# Editing a helical minibinder against ribosomal protein bS6

A tryptophan lies on one strand of this binding site, in a surface that mixes hydrophobic and charged side chains. It belongs to the target, small ribosomal subunit protein bS6 from a Nitrospinota bacterium.

Target sequence: MPKYECVYIVEPEKTEDQVVQITNDLKAFVEKEGGTVEHIEQWGKKKNAYTIGKSRYGYYTLMHYTVTGPTVAKIERNLNLNESVLKFITVNHNPQTLLRPSSEVPSTYGNKEGGGGRY

Starting binder, 89 residues: SYEQDLRFFRILVRNLRKLLREKNPDPKDIKDTIEDMYQVARELAESGPYSERFRELVREMEEKRKKHDSLEEIKEMAREILRIIDRLQ

Structure prediction before any mutation:
Amino acid sequence: MPKYECVYIVEPEKTEDQVVQITNDLKAFVEKEGGTVEHIEQWGKKKNAYTIGKSRYGYYTLMHYTVTGPTVAKIERNLNLNESVLKFITVNHNPQTLLRPSSEVPSTYGNKEGGGGRY
Amino acid sequence: SYEQDLRFFRILVRNLRKLLREKNPDPKDIKDTIEDMYQVARELAESGPYSERFRELVREMEEKRKKHDSLEEIKEMAREILRIIDRLQ
């Protein structure tokens, strides 16, 4: 199954405990759909790179998960329906720096729909 | 942190490449991704191990982020930005 990176942004009015609960709920949804959550990073409250509505800040969470391509659409629909989530981006997991890592082969797996931050 | 911003920038770059591979991408998604890349690049340009490369990227993006009306013009702008990023690697 392909591996994905997802960054999602939660509105700043949430408490840190509520942000953790949103993350746990998303993890449970991924697992319910037959996927595996391999890594979670809570980046905390960060200034948004742009204005989302009137919000200048949001809670950023990075999640790595392994699911089938069609399941990504279900995850993104779940994020779209969550009114606390201001934005999300899902990409295939492929470590890339400004300088290309000399020791890693880029991994692009499968053709997919969904992702891209439009939801 | 610098590492989080750099990772987010990399995710945005991959998102831009993904959008260019789609048959009919929403031009708003491309433009929003480029704007996010620009703002994160400005943060990375202030200090840190890649600050000079990000300053050059920011300068180039300011020249290329002019108004574009068509999907094809927006896609060409995105390709130019990706070529600059590849050159700076």

Nothing here is assayed: all structures and all effects on binding are a model's predictions.

At the start, binder helix 1 lies across the target's strands, meeting V7, W43, Y60, I89 and V91. Helix 2 reaches target A49, Y50 and K87, while helix 3 and the binder's last residue meet the target loop around L98 and L99.

## Design 1: E3P/D32N

What follows from a proline early in helix 1 and one less acid in helix 2?

Result: The pair is predicted to strengthen binding, and both edits are carried forward. Binder position 3 has no lasting target contact before or after. D32 has none either, but N32 rests against target Y50 in a shifted pose. A neutral amide may suit that ring better than a carboxylate, though neither edit is tested alone.

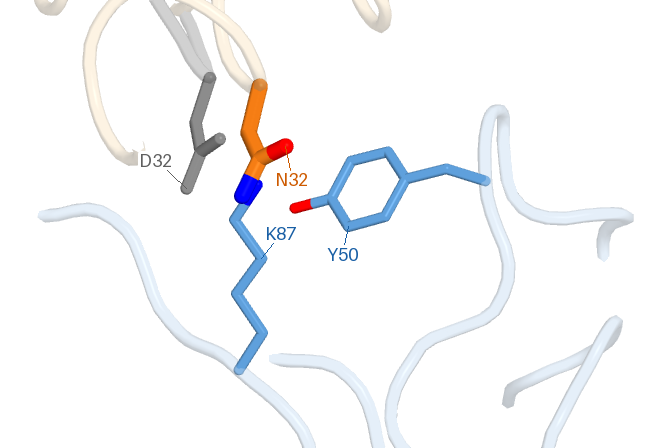
D32N near target Y50 and K87, with the old side chain gray, the new one orange and target residues blue. In every panel, a dashed line is a polar contact in that particular model; a bond that most other predictions lack is treated as absent in the text.

## Design 2: R7P/N32W

How does the binder respond to proline in helix 1 and tryptophan in helix 2?

Result: The edits are predicted to be harmless, but bring no gain and are not kept. Binder R7 forms a salt bridge with target E41 and touches W43 and L62; proline gives all this up. Binder W32 meets target Y50 as asparagine does. The arginine's contacts appear dispensable, unless tryptophan compensates.

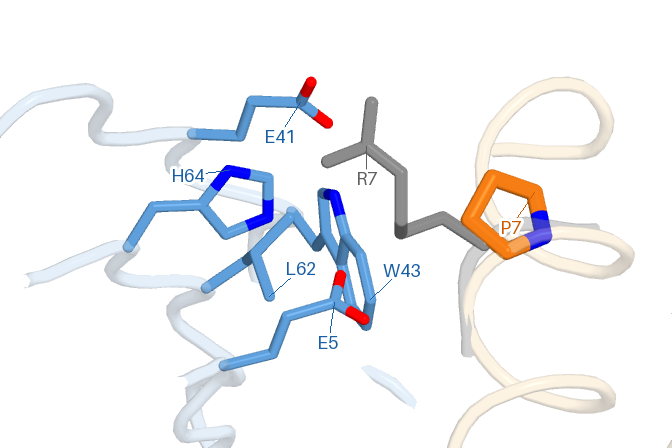
R7P with target E5, E41, W43, L62 and H64.

## Design 3: D5G/L88V

What if side chains shrink in helices 1 and 4?

Result: Predicted affinity is about the same, and the best design so far stands. Glycine removes the salt bridge from binder D5 to target K46, and the pose moves. Binder position 88 holds no steady contact either way. The bridge may be worth little, as is common where water competes for charges.

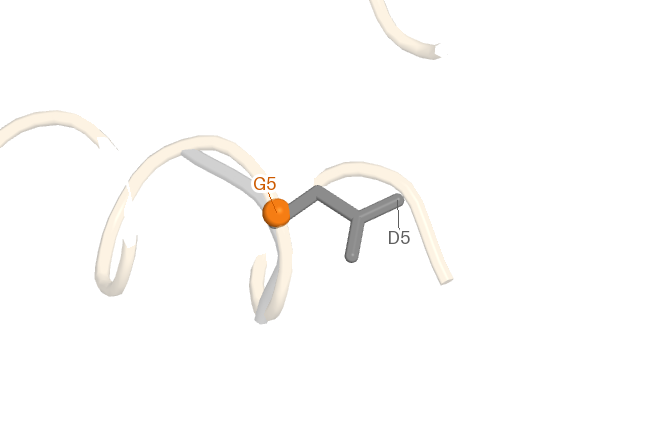
D5G, with the old binder laid onto the new pose and no target residue near enough to draw.

## Design 4: F8M/M77L

What does methionine do in place of a helix 1 phenylalanine, alongside leucine in helix 4?

Result: Predicted affinity is lower. Binder F8 lies against target V7, W43 and Y60, whereas methionine reaches only V7. The binder repositions, gaining some contacts but losing its salt bridge to target K46 and the contact made by its own N32. With binder position 77 off the interface, loss of the broad ring is the likelier cause.

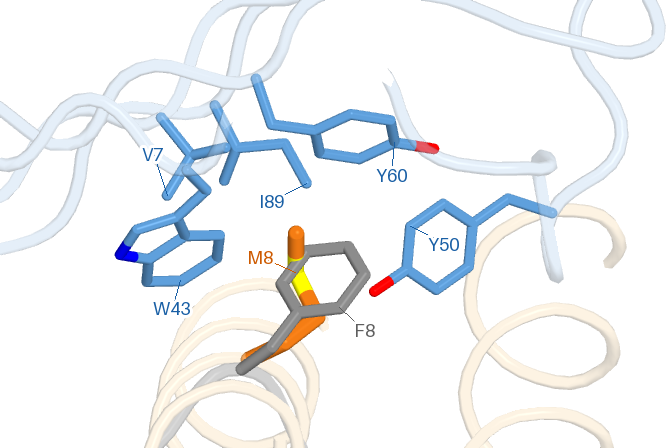
F8M among target V7, W43, Y50, Y60 and I89.

## Design 5: Q4K/R14Y

What happens when helix 1 gains a lysine and trades an arginine for tyrosine?

Result: This combination is predicted to be harmful. Binder K4 keeps glutamine's contact with target W43. Binder Y14 touches target V91 and N92 but lacks arginine's salt bridge to E5 and hydrogen bonds to the N92 and N94 backbone. The pose also changes, taking binder R7 off target W43, so the cost cannot be assigned to one edit.

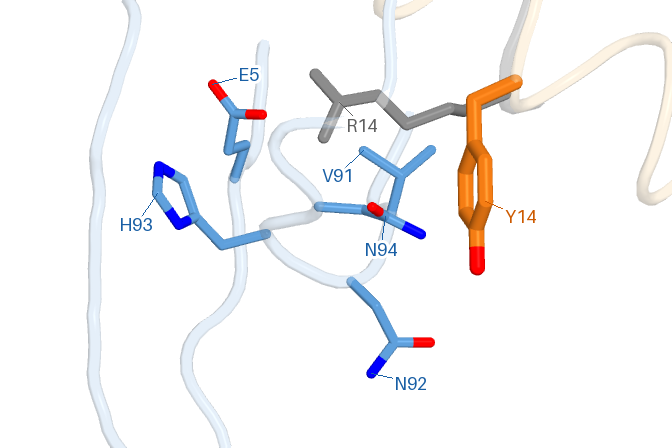
R14Y beside target E5, V91, N92, H93 and N94.

## Design 6: Q4F/N15I

How do two hydrophobic replacements for helix 1 amides fare?

Result: They are predicted to weaken binding greatly. Beforehand, binder Q4 touches target W43 and binder N15 touches target I89. Afterwards the binder cannot be placed reliably, so no new contacts are available to explain the loss.

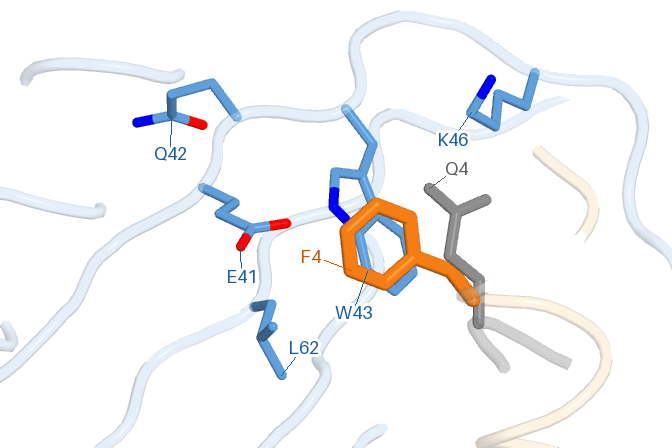
Q4F with target E41, Q42, W43, K46 and L62.

## Design 7: N15V/Q89W

What comes of valine in helix 1 and tryptophan at the binder's end?

Result: Predicted affinity is far lower. Binder N15 sits against target I89, but valine only grazes I89 and V91. Binder W89 settles on target L99, which glutamine merely brushes. Binder K18 loses its hydrogen bond to the target T90 backbone, while binder R10 gains one to target T97. Both isoleucine and valine at binder position 15 accompany large losses, hinting that branching near the backbone fits poorly there.

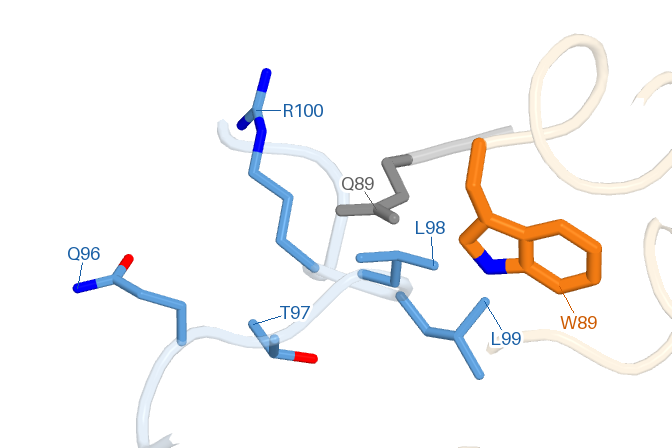
Q89W beside target Q96, T97, L98, L99 and R100.

## Design 8: D5P/I11Y

What is the effect of placing proline and tyrosine in helix 1?

Result: The pair is predicted to be very harmful. Binder I11 contacts target E5, V7 and V91; tyrosine keeps these, adds W43 and L62, and hydrogen-bonds to E5. Yet the pose shifts and binder R7 leaves target L62. Proline removes the bridge to target K46, a loss tolerated in design 3. The bulky ring may displace the helix, or proline may distort it.

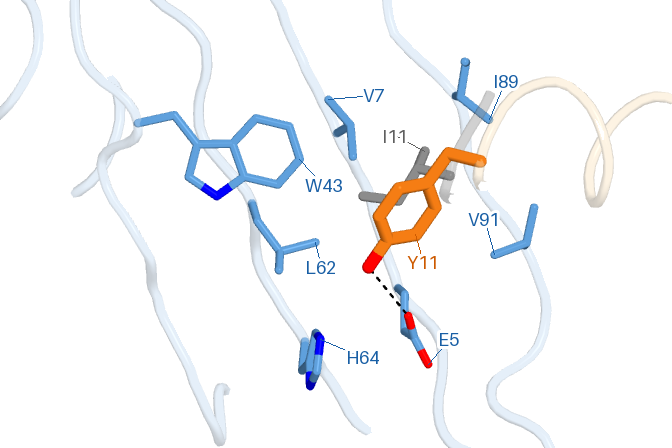
I11Y among target E5, V7, W43, L62, H64, I89 and V91.

## Design 9: D36Q/Q39W

What if helix 2 loses a negative charge and gains a large ring?

Result: Binding is predicted to weaken. Binder Q36 retains contact with target Y50 and adds A49, but cannot form aspartate's salt bridge with K87. Binder W39 touches target A49, just as glutamine does. The missing charge pair is a plausible cause, although tryptophan may contribute.

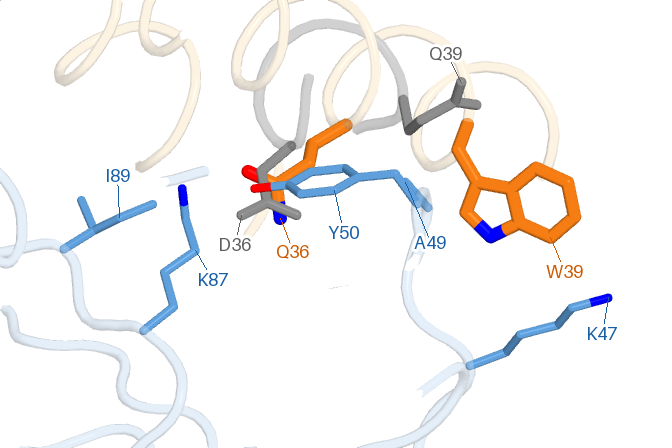
D36Q/Q39W with target K47, A49, Y50, K87 and I89.

## Design 10: Q4P/S70P

How do prolines in helix 1 and a binder loop affect the design?

Result: Predicted affinity is lower than for the best design so far. Binder P4 still meets target W43, and binder position 70 has no stable target contact in either form. The contacts do not explain this outcome.

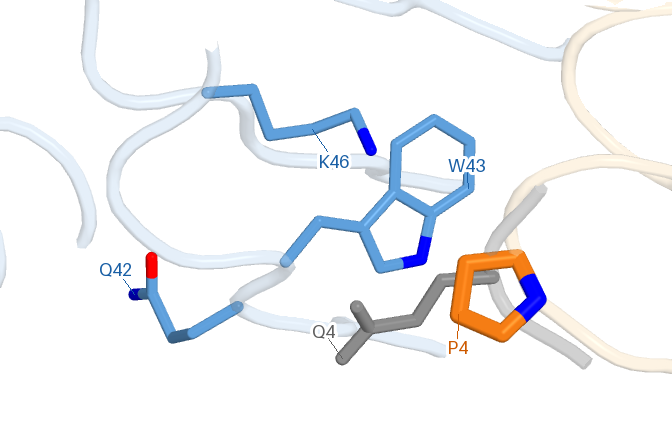
Q4P near target Q42, W43 and K46.

## Design 11: F8V/E35W

What happens when helix 1 gives up a ring and helix 2 acquires one?

Result: These edits are predicted to weaken binding sharply. Binder V8 touches target W43 and Y50, losing phenylalanine's hold on V7 and Y60. In the altered pose, binder positions 32 and 35 both leave target Y50, and new contacts with target I89 do not make up the difference. Valine is probably too small for the ring's space, though tryptophan may share the blame.

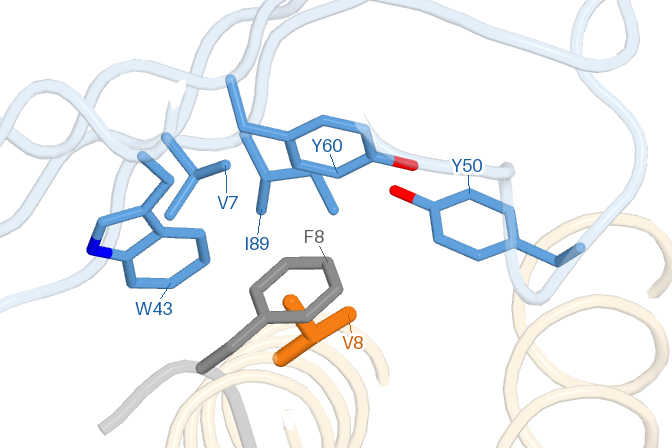
F8V among target V7, W43, Y50, Y60 and I89.

## Design 12: F8I/N32L

How does isoleucine fare at that helix 1 position, paired with leucine in helix 2?

Result: Predicted affinity is much lower. Binder I8 keeps target W43 and Y60 but misses V7, while binder L32 leaves target Y50 and only skims T51. Methionine, valine and isoleucine each reach just part of the patch that phenylalanine spans, suggesting that shape matters as well as hydrophobicity.

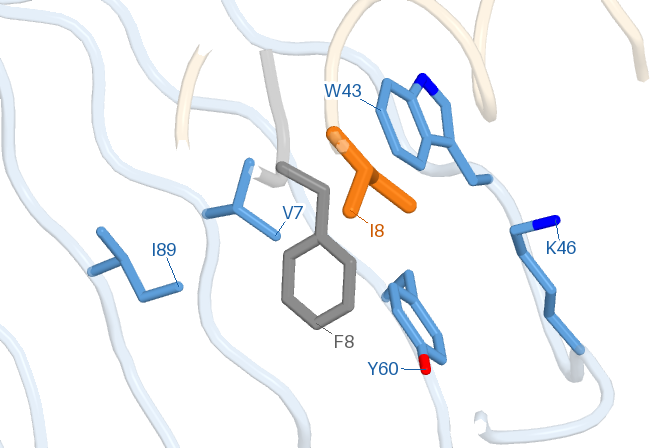
F8I among target V7, W43, K46, Y60 and I89.

## Design 13: D36G/Q89Y

What do glycine in helix 2 and a terminal tyrosine bring?

Result: Together they are predicted to be harmful. Binder G36 loses the salt bridge to target K87 and scarcely reaches Y50. Binder Y89 loses glutamine's faint contact with target L98 and L99, and the shifted pose takes binder N32 off target Y50. As in design 9, the lost aspartate may matter; glycine could also loosen the helix.

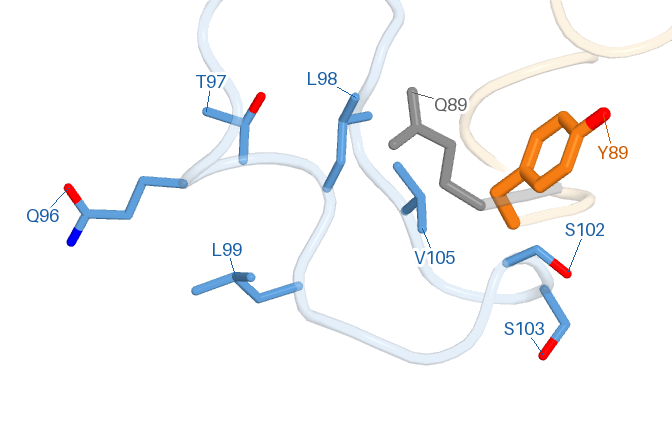
Q89Y with target Q96, T97, L98, L99, S102, S103 and V105.

## Design 14: E35L/I85V

What if a helix 2 glutamate becomes leucine and a helix 4 isoleucine becomes valine?

Result: Predicted affinity is higher, and both edits are carried forward. Binder L35 lies against target Y50, as glutamate does, but offers a nonpolar surface that should be easier to bury. Binder V85 rests on target L98, which isoleucine hardly reaches, and binder Q39 gains a hydrogen bond to the target K47 backbone. Either edit, or both, could be responsible.

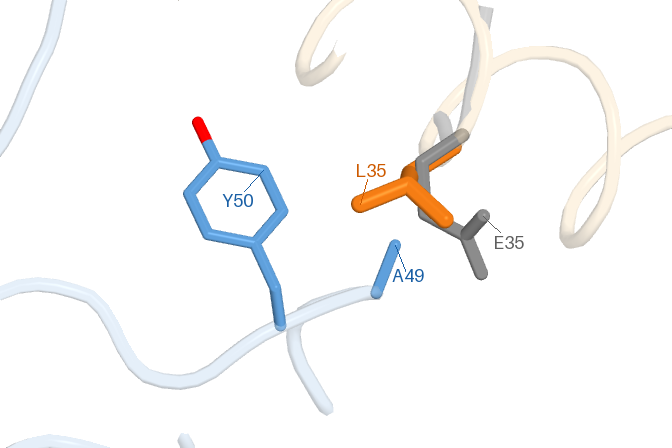
E35L beside target A49 and Y50.

## Design 15: Q4P/R14L

How does the early helix 1 proline fare when leucine also replaces an arginine?

Result: The pair is predicted to be harmless, and the best design so far is unchanged. Binder P4 stays on target W43. Binder L14 contacts target V91 and N94, giving up the E5 salt bridge and N92 backbone hydrogen bond. Those polar links therefore seem optional, and their loss alone is a doubtful explanation for design 5.

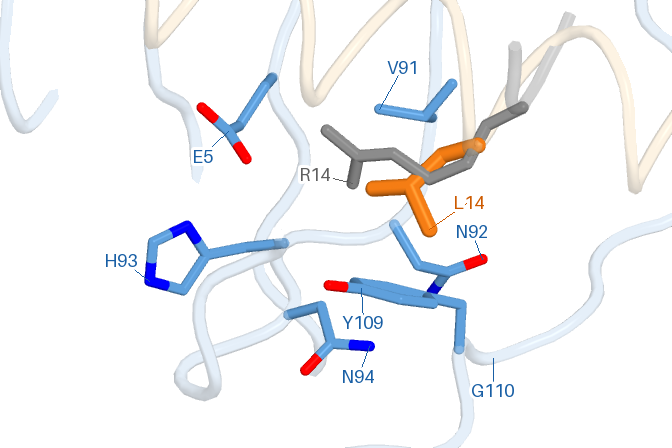
R14L with target E5, V91, N92, H93, N94, Y109 and G110.

## Design 16: F9Y/V85Q

What follows from more polar side chains in helices 1 and 4?

Result: Predicted affinity hardly changes, and neither edit is kept. Binder F9 and V85 both touch target L98, while their replacements do not. The pose moves, and binder F54 also leaves target L99. These contacts with the target loop appear to contribute little.

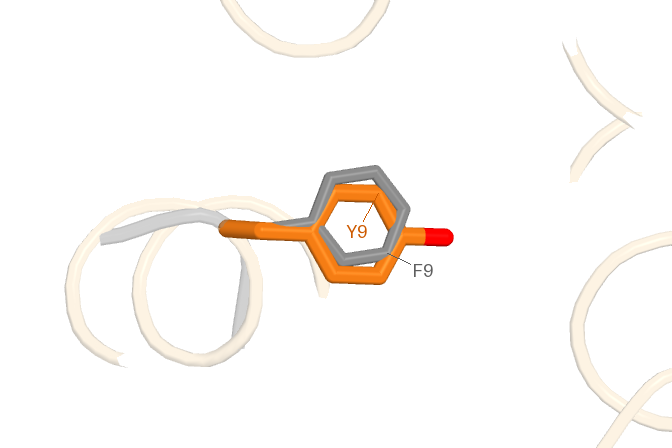
F9Y, with the old binder laid onto the new pose and no target residue within drawing range.

## Design 17: R10L/Y50D

What do leucine in helix 1 and aspartate in a binder loop change?

Result: The edits are predicted to be neutral and are left behind. Binder L10 keeps arginine's contact with target L98 and adds T97. The binder's own Y50 touches target L99 and hydrogen-bonds to its backbone; aspartate does neither. Again this loop seems forgiving, though a gain could be masking a loss.

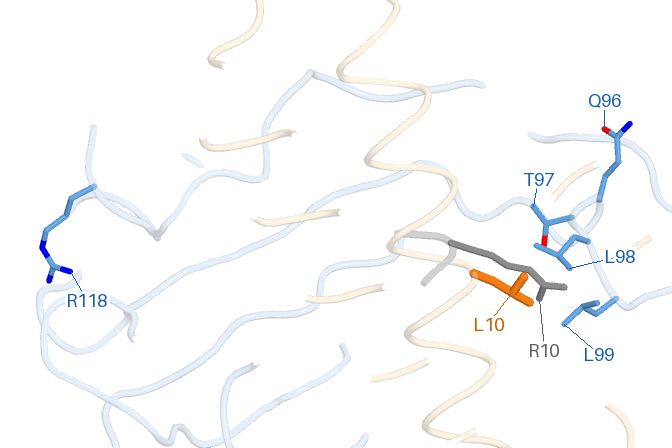
R10L near target Q96, T97, L98, L99 and R118.

## Design 18: R7E/V85P

What happens with a charge reversal in helix 1 and proline in helix 4?

Result: Predicted affinity stays about level, so the edits are not adopted. Binder E7 loses the bridge to target E41 and sits near the like-charged E5, while touching W43 and L62 in a shifted pose. Binder P85 leaves target L98. The contacts do not show why this is tolerated, but design 2 likewise suggests that binder R7 is replaceable.

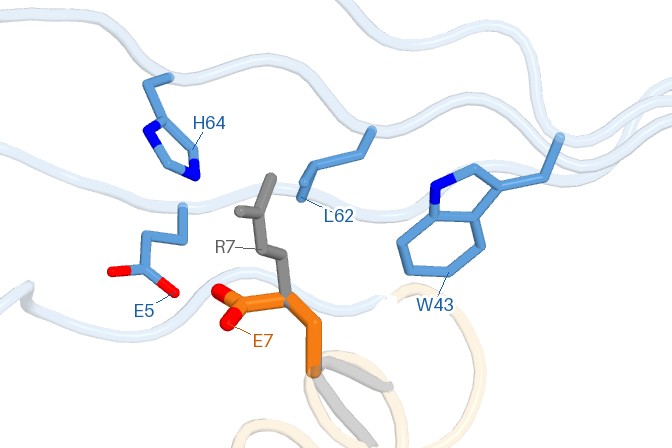
R7E with target E5, W43, L62 and H64, the old binder laid onto the new pose.

## The final design: E3P/D32N/E35L/I85V

The overall best is design 14, with a confidently modelled interface and far higher predicted affinity than the start.

Final sequence: SYPQDLRFFRILVRNLRKLLREKNPDPKDIKNTILDMYQVARELAESGPYSERFRELVREMEEKRKKHDSLEEIKEMAREILRIVDRLQ

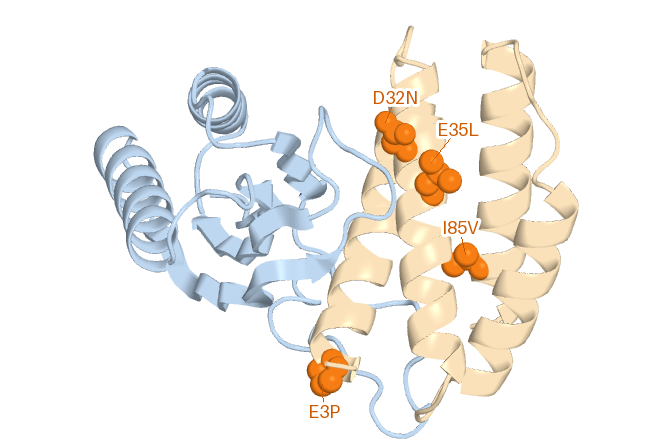
The whole final complex, with the target pale blue, the binder pale orange and side chains that differ from the start as orange spheres.

## What this target wants

Because the edits come in pairs, preferences at single positions are inferences. On binder helix 1, the predictions favor phenylalanine at 8, spanning target V7, W43 and Y60; a compact isoleucine at 11, against target V7 and V91; and asparagine at 15, beside target I89. On helix 2, they favor uncharged N32 and L35 against target Y50, and aspartate at 36 to pair with target K87.

The salt bridges from binder positions 5, 7 and 14 each appear replaceable, as do several contacts with target L98 and L99. The predictions argue against aliphatic replacements for binder F8, a bulky ring at 11, valine or isoleucine at 15, tryptophan at 35, and removing the negative charge at 36.